# Tuning a nanobody against PaREP6

Target, PaREP6 from Thermoproteota: MEEVVEAFEEGRRVRREWADWEFINSLPPKLRAALKYYVETGDIYVASRIAGLSVDEFNELRIRARVPSVT

Starting nanobody: EVQLVESGGGVVQPGGSLRLSCVASRITHSLSIPAWYRQTPGNQRDWLATIFSSGSTEYADSVKGRFTVSRDNAKNTVYLQMNSLRPEDTALYYCRDLLGGYWGQGTLVTVSS

Backbone model:
Amino acid sequence: MEEVVEAFEEGRRVRREWADWEFINSLPPKLRAALKYYVETGDIYVASRIAGLSVDEFNELRIRARVPSVT
Amino acid sequence: EVQLVESGGGVVQPGGSLRLSCVASRITHSLSIPAWYRQTPGNQRDWLATIFSSGSTEYADSVKGRFTVSRDNAKNTVYLQMNSLRPEDTALYYCRDLLGGYWGQGTLVTVSS
Repeated sequence: MEEVVEAFEEGRRVRREWADWEFINSLPPKLRAALKYYVETGDIYVASRIAGLSVDEFNELRIRARVPSVT
Repeated sequence: EVQLVESGGGVVQPGGSLRLSCVASRITHSLSIPAWYRQTPGNQRDWLATIFSSGSTEYADSVKGRFTVSRDNAKNTVYLQMNSLRPEDTALYYCRDLLGGYWGQGTLVTVSS
């Protein structure tokens, strides 16, 4: 139980640390909100819906924003 | 190497119209999610409009109803139709491909009576 919570929080910490915030903050509001959501949760399916993108398109945007895919 | 080239800027009277174009330097490099921005001296580049691969569009509130973004995939070109122009629209206008991360050099629009 605690191990899962710690792994989840570590994933969030890594995503926050590596993310290119200058790039993310320059994006249109919908895409910016979607990437911020992904940084906090690691949930690509919900984040892609927020962005209005396919999962593949969101994954390309995530890579451009330097957000790792750790959960 | 991909470069984006904006064109169509110029001087226009208030209430007038302009159509900006943005073309990728290589025809084989499609614009994936093109977007338009503008910048005034001393300020950040402000997002204006995006056209998604689905064809859906989004606009900043400041230009909604006056500006229309569109694309012509055969020409690898994206357009910004600007209507009902105001002096406040005077700026350097940039094209950007959001997934590719590319910016253009900008085209100047001056709205002056």

The site is mostly helical, with loop residues L27, P28 and L53. It mixes hydrophobic side chains with charged ones such as K30, E57 and R64.

At the start, nanobody framework residue Y37 hydrogen-bonds to the backbone of target S26, while W47 rests against target P28 and P29. CDR2 and CDR3 supply the other main contacts. Numbering runs sequentially along each chain, and every substitution is in the nanobody. All structures and binding changes here are computed, not measured.

## G101N

Q: Is G101N predicted to be deleterious to binding?

A: No, it is predicted to be highly advantageous. In CDR3, glycine only grazes target R64, whereas asparagine packs against both R64 and F23. A small polar side chain probably fills unused space between them. This mutant becomes the current lead.

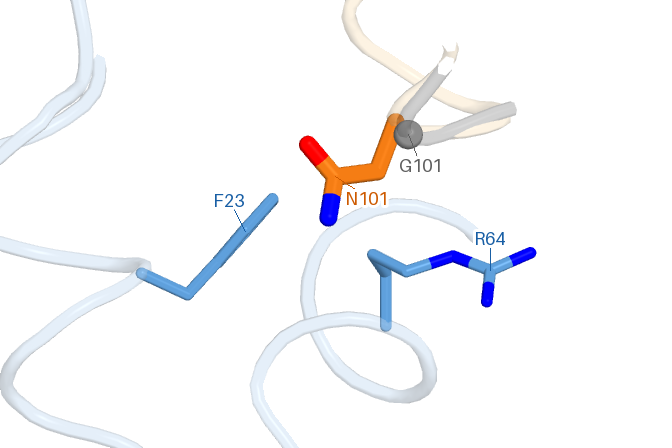
G101N beside target F23 and R64, with the old residue gray, the new one orange and the target blue. Here and below, any dashes link polar atoms that lie close in one sampled model; the text follows the consensus of the predictions, so the two can differ.

## R96N

Q: True or false: relative to the current lead, R96N is expected to favor binding.

A: False; predicted binding is far worse. R96, in CDR3, hydrogen-bonds to both the side chain and backbone of target S26. With asparagine, no reliable bound arrangement emerges, perhaps because it lacks arginine's reach.

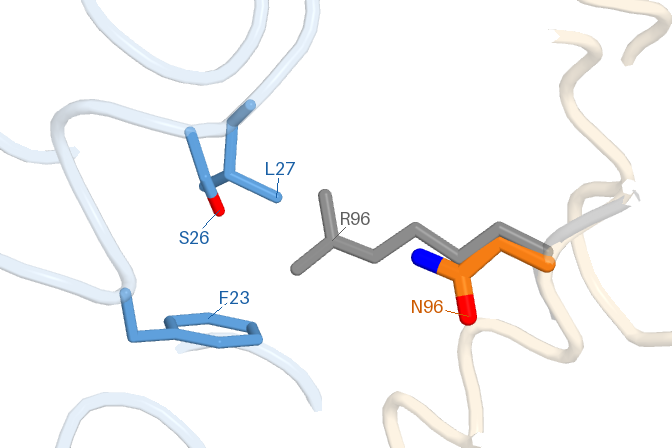
R96N laid onto the lead's pose, near target F23, S26 and L27.

## G100E

Q: Is G100E predicted to strengthen or weaken binding?

A: Weaken it greatly. This CDR3 glycine brushes target R64, and glutamate forms a salt bridge with it. But nanobody R96 loses its bond to the S26 backbone, and L99 leaves target E57. The added side chain may distort the loop.

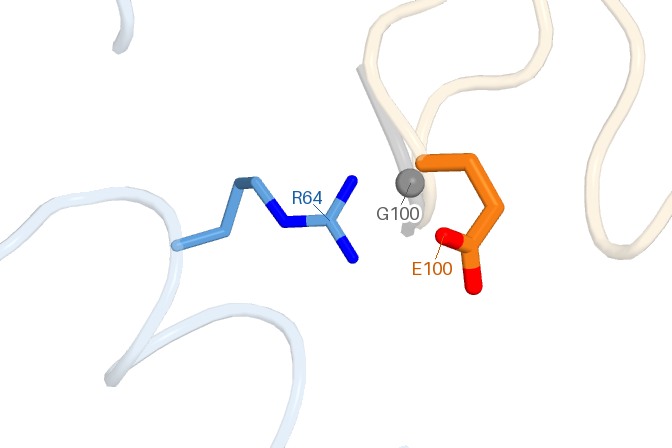
G100E with target R64.

## R96S and L99F

Q: Are R96S and L99F together predicted to be deleterious?

A: Yes, severely. In the lead, R96 holds target S26, while CDR3's L99 packs on target E57, E60 and L61 and bonds to R64 through its backbone. The mutant has no convincing docked structure. Losing arginine could be enough, so phenylalanine's effect is unknown.

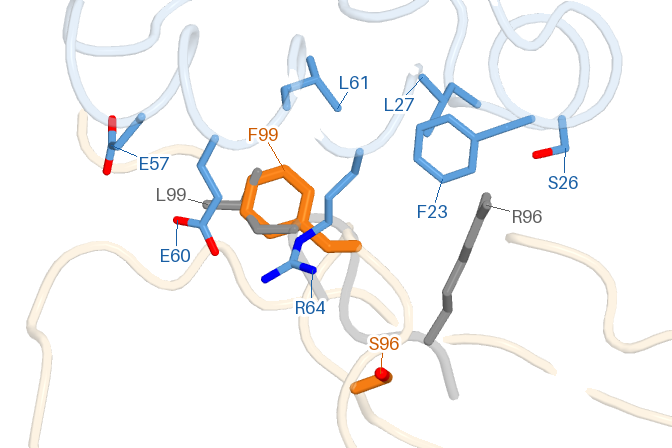
R96S and L99F with target F23, S26, L27, E57, E60, L61 and R64.

## T50A and R96Q

Q: True or false: T50A with R96Q is expected to favor binding.

A: False; predicted binding drops sharply. T50, in CDR2, only skims target P28, so R96's bonds to S26 look like the greater stake. Glutamine is long and polar but uncharged, and this pair cannot be placed confidently on the target.

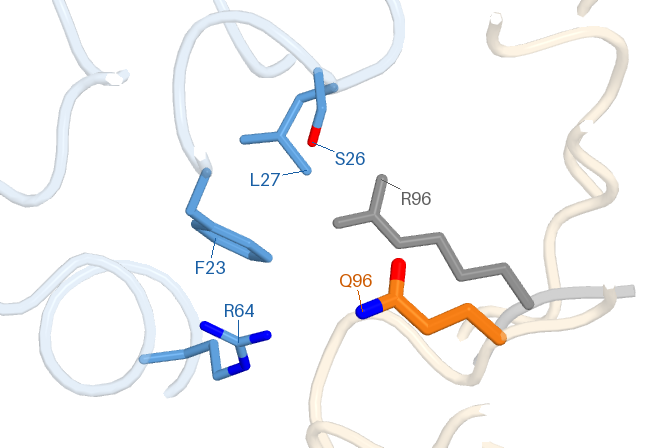
R96Q near target F23, S26, L27 and R64.

## L99E and G100Y

Q: Is the L99E, G100Y mutant predicted to strengthen or weaken binding?

A: Weaken it greatly. No dependable pose emerges. Glutamate would put negative charge where leucine meets target E57 and E60, and tyrosine adds bulk at the glycine near R64. Either could be responsible.

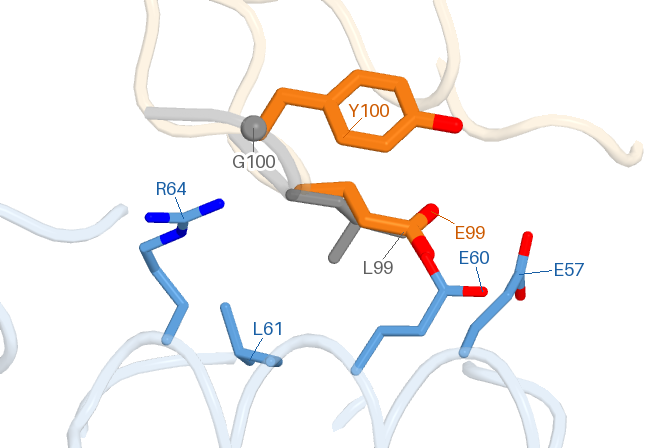
L99E and G100Y laid onto the lead's pose, near target E57, E60, L61 and R64.

## S53H and R96H

Q: Are S53H and R96H predicted to be deleterious?

A: Yes, strongly. Histidines replace two hydrogen-bonding residues: CDR2's S53, which meets target E57, and R96, which meets S26. Docking is again uncertain, consistent with a need for arginine, though S53H may contribute.

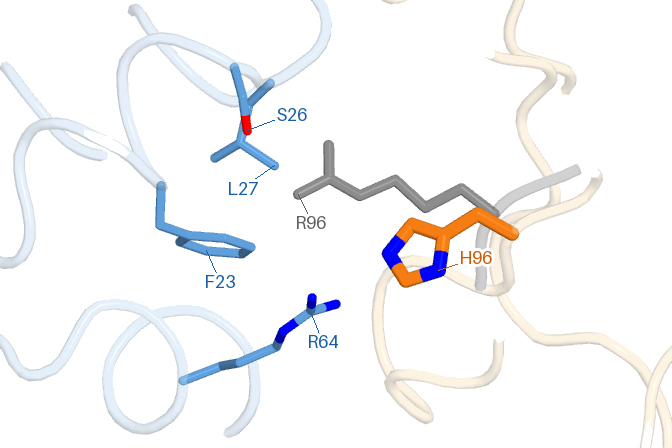
R96H near target F23, S26, L27 and R64.

## N101H

Q: True or false: N101H is expected to favor binding.

A: False; it is predicted to be far worse. Histidine packs on target R64 and hydrogen-bonds to it, but gives up asparagine's contact with F23. Nanobody R96 now touches F23 and sits near the like-charged R64, while L99 loses its contacts with E57 and R64. The ring may be too large here.

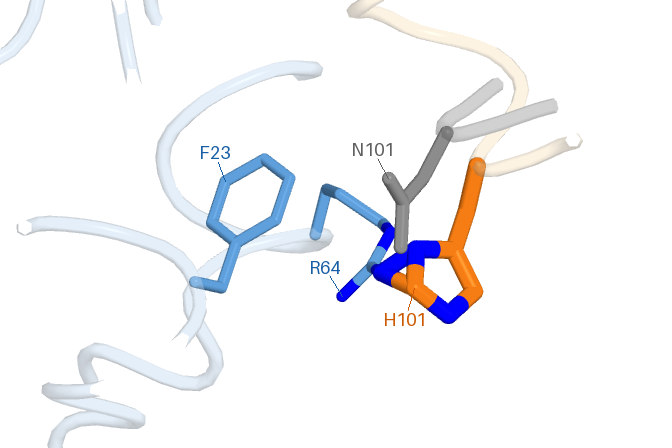
N101H with target F23 and R64.

## I33M and E58Q

Q: Are I33M and E58Q predicted to strengthen or weaken binding?

A: Weaken it greatly. At CDR1 position 33, both residues make only glancing contact around target L53 and E57. In CDR2, glutamine trades E58's packing and salt bridge with target K30 for a hydrogen bond to the A51 backbone. The lost charge pair may matter, but neither substitution is tested alone.

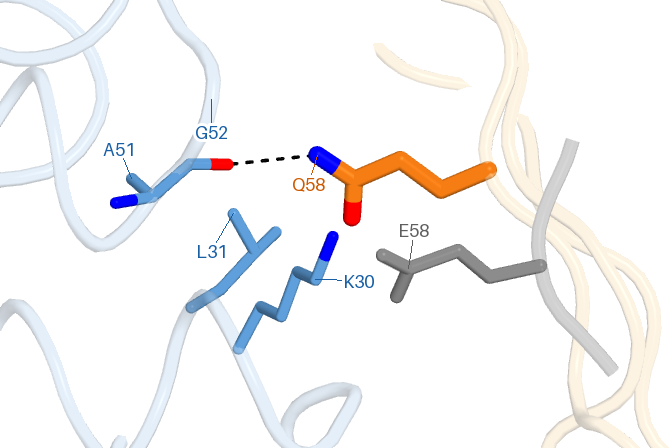
E58Q near target K30, L31, A51 and G52.

## G100K

Q: Is G100K predicted to be deleterious?

A: Yes, plainly. Lysine forms a salt bridge with target E60, where glycine merely brushes R64. The contacts do not explain the decline. Since both charges fare badly here, the loop may need glycine's flexibility or small size.

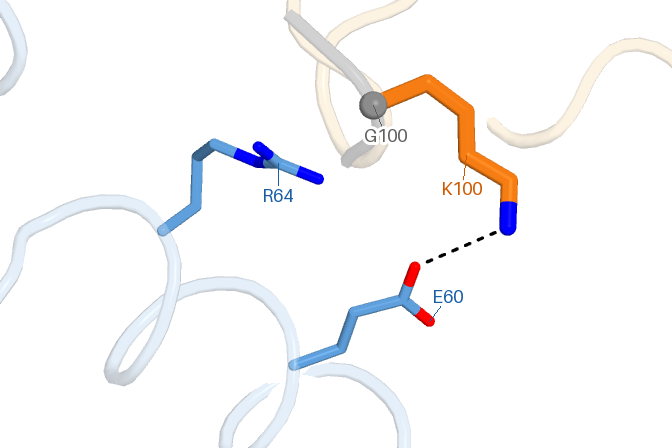
G100K with target E60 and R64.

## F52Y and L98I

Q: True or false: F52Y with L98I is expected to favor binding.

A: True; predicted binding improves. In CDR2, tyrosine keeps phenylalanine's contact with target L53 and adds K30 and L31. In CDR3, isoleucine keeps leucine's contact with P28 and also reaches L31. This broader packing apparently outweighs losing E58's salt bridge and L99's contacts with E57 and R64. Both substitutions join the current lead.

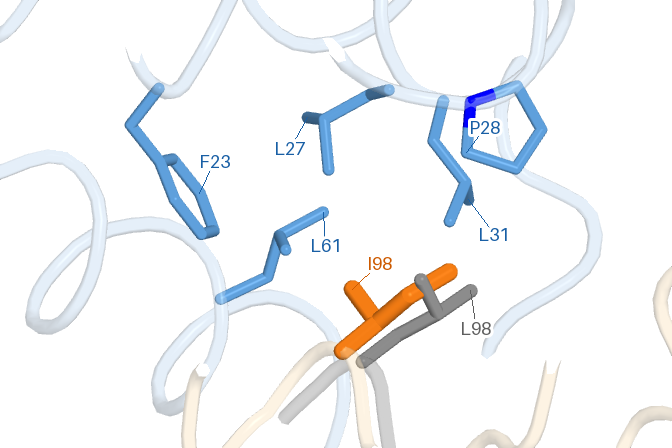
L98I among target F23, L27, P28, L31 and L61.

## T50V and S53K

Q: Are T50V and S53K predicted to strengthen or weaken binding?

A: Neither; predicted binding stays about the same. Valine packs on target P28, which threonine hardly touches, and lysine replaces serine's hydrogen bond to E57 with a salt bridge. Nanobody L99 regains E57 and R64 but leaves E60, and Y52 leaves L53. Gains and losses may cancel, and the lead is unchanged.

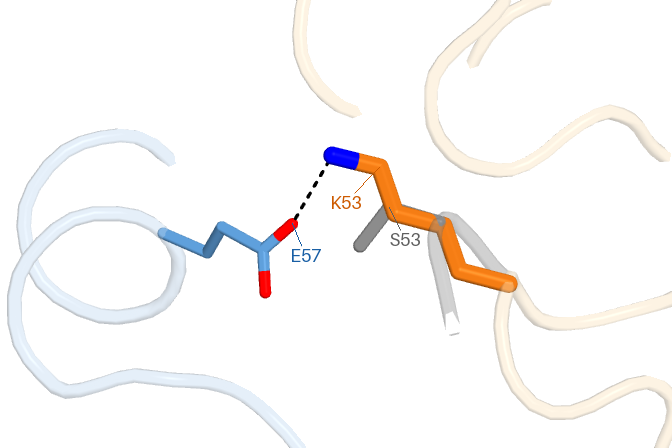
S53K with target E57.

## I33N and N101L

Q: Are I33N and N101L predicted to be deleterious?

A: Yes, severely. Asparagine at 33 gives up the packing that isoleucine now makes on target L53. Leucine at 101 keeps R64 but loses F23. Nanobody R96 also loses both bonds to S26 and sits close to R64, suggesting that CDR3 has shifted.

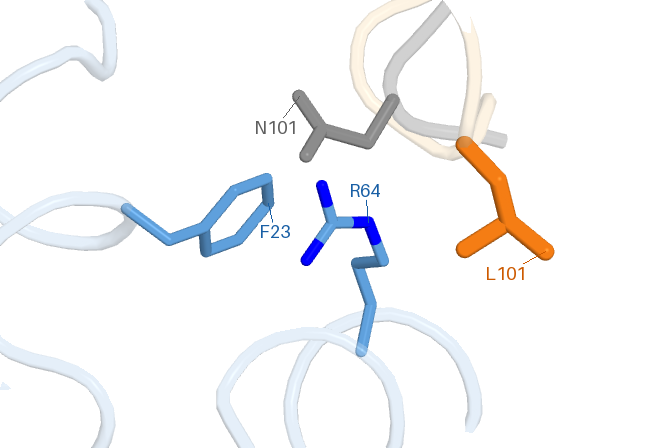
N101L with target F23 and R64.

## L99Q and N101I

Q: True or false: L99Q with N101I is expected to favor binding.

A: False; predicted binding falls steeply. Glutamine abandons leucine's packing on target E60 and L61 and only grazes R64. Isoleucine at 101 keeps R64 but misses F23, as histidine and leucine do. Nanobody R96 loses its bond to the S26 backbone, and I98 moves from P28 to L61.

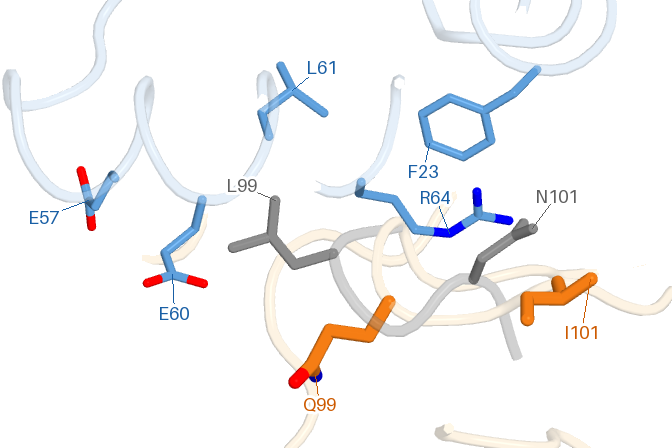
L99Q and N101I with target F23, E57, E60, L61 and R64.

## P34V and E58D

Q: Are P34V and E58D predicted to strengthen or weaken binding?

A: Strengthen it. E58 only packs on target K30 in the lead, while the shorter aspartate restores a salt bridge. CDR1 position 34 makes no lasting target contact either way, though removing proline could act indirectly. Nanobody I98 gains L27, and both it and Y52 leave L31. The credit cannot be divided, and both substitutions join the lead.

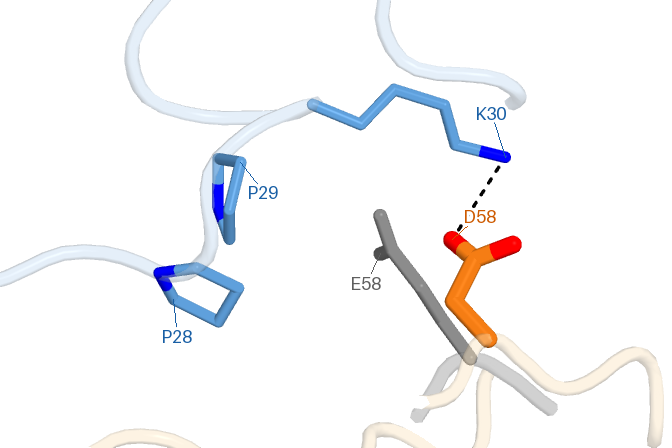
E58D near target P28, P29 and K30.

## L99Q

Q: Is L99Q alone predicted to be deleterious?

A: Yes, plainly. Glutamine still packs on target L61 and hydrogen-bonds to the backbones of E57 and L61, but loses leucine's packing on E60. Those bonds probably do not repay the cost of burying a polar group.

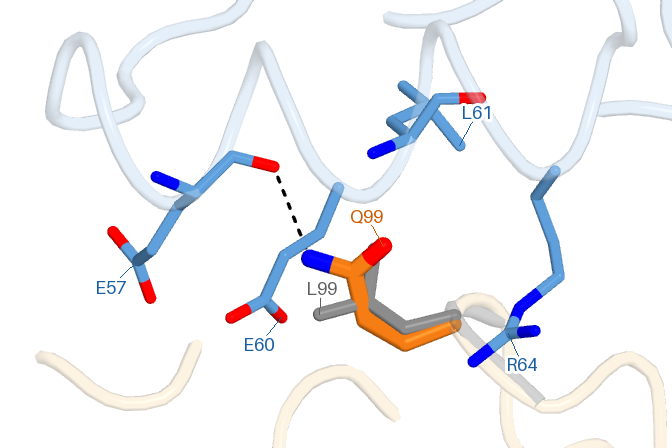
L99Q with target E57, E60, L61 and R64.

## The best design

The best design carries P34V, F52Y, E58D, L98I and G101N. Its predicted binding is far better than the start's, with a confidently modelled interface.

Its sequence: EVQLVESGGGVVQPGGSLRLSCVASRITHSLSIVAWYRQTPGNQRDWLATIYSSGSTDYADSVKGRFTVSRDNAKNTVYLQMNSLRPEDTALYYCRDILGNYWGQGTLVTVSS

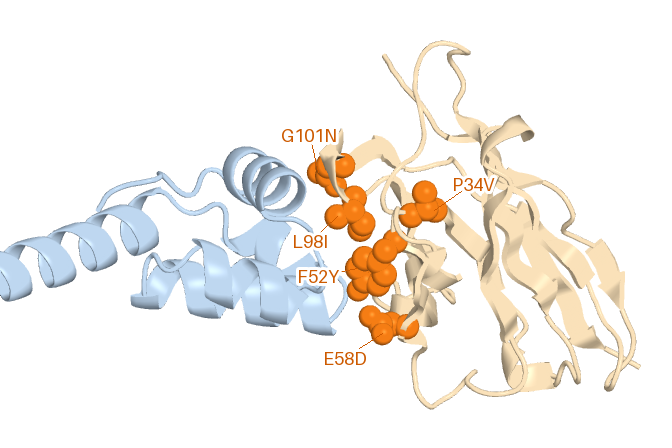
The final complex, with the target pale blue, the nanobody pale orange and changed side chains as orange spheres.

## What PaREP6 wants from a binder

The predictions favor a closely fitted CDR3: arginine at 96 to bond with target S26, glycine at 100, and a compact asparagine at 101 against F23 and R64. Hydrophobic side chains suit 98, over target L27 and P28, and 99, against E60 and L61.

Around that loop, they favor an aromatic residue at 52 against target K30 and L53, an acid at 58 for K30, and a polar partner for E57 at 53. I33 packs on target L53, while Y37 and W47 remain in place, though untested.

They argue against replacing R96, adding charge at 100, making 99 polar or enlarging 101. A new salt bridge or hydrogen bond does not by itself mean better predicted binding.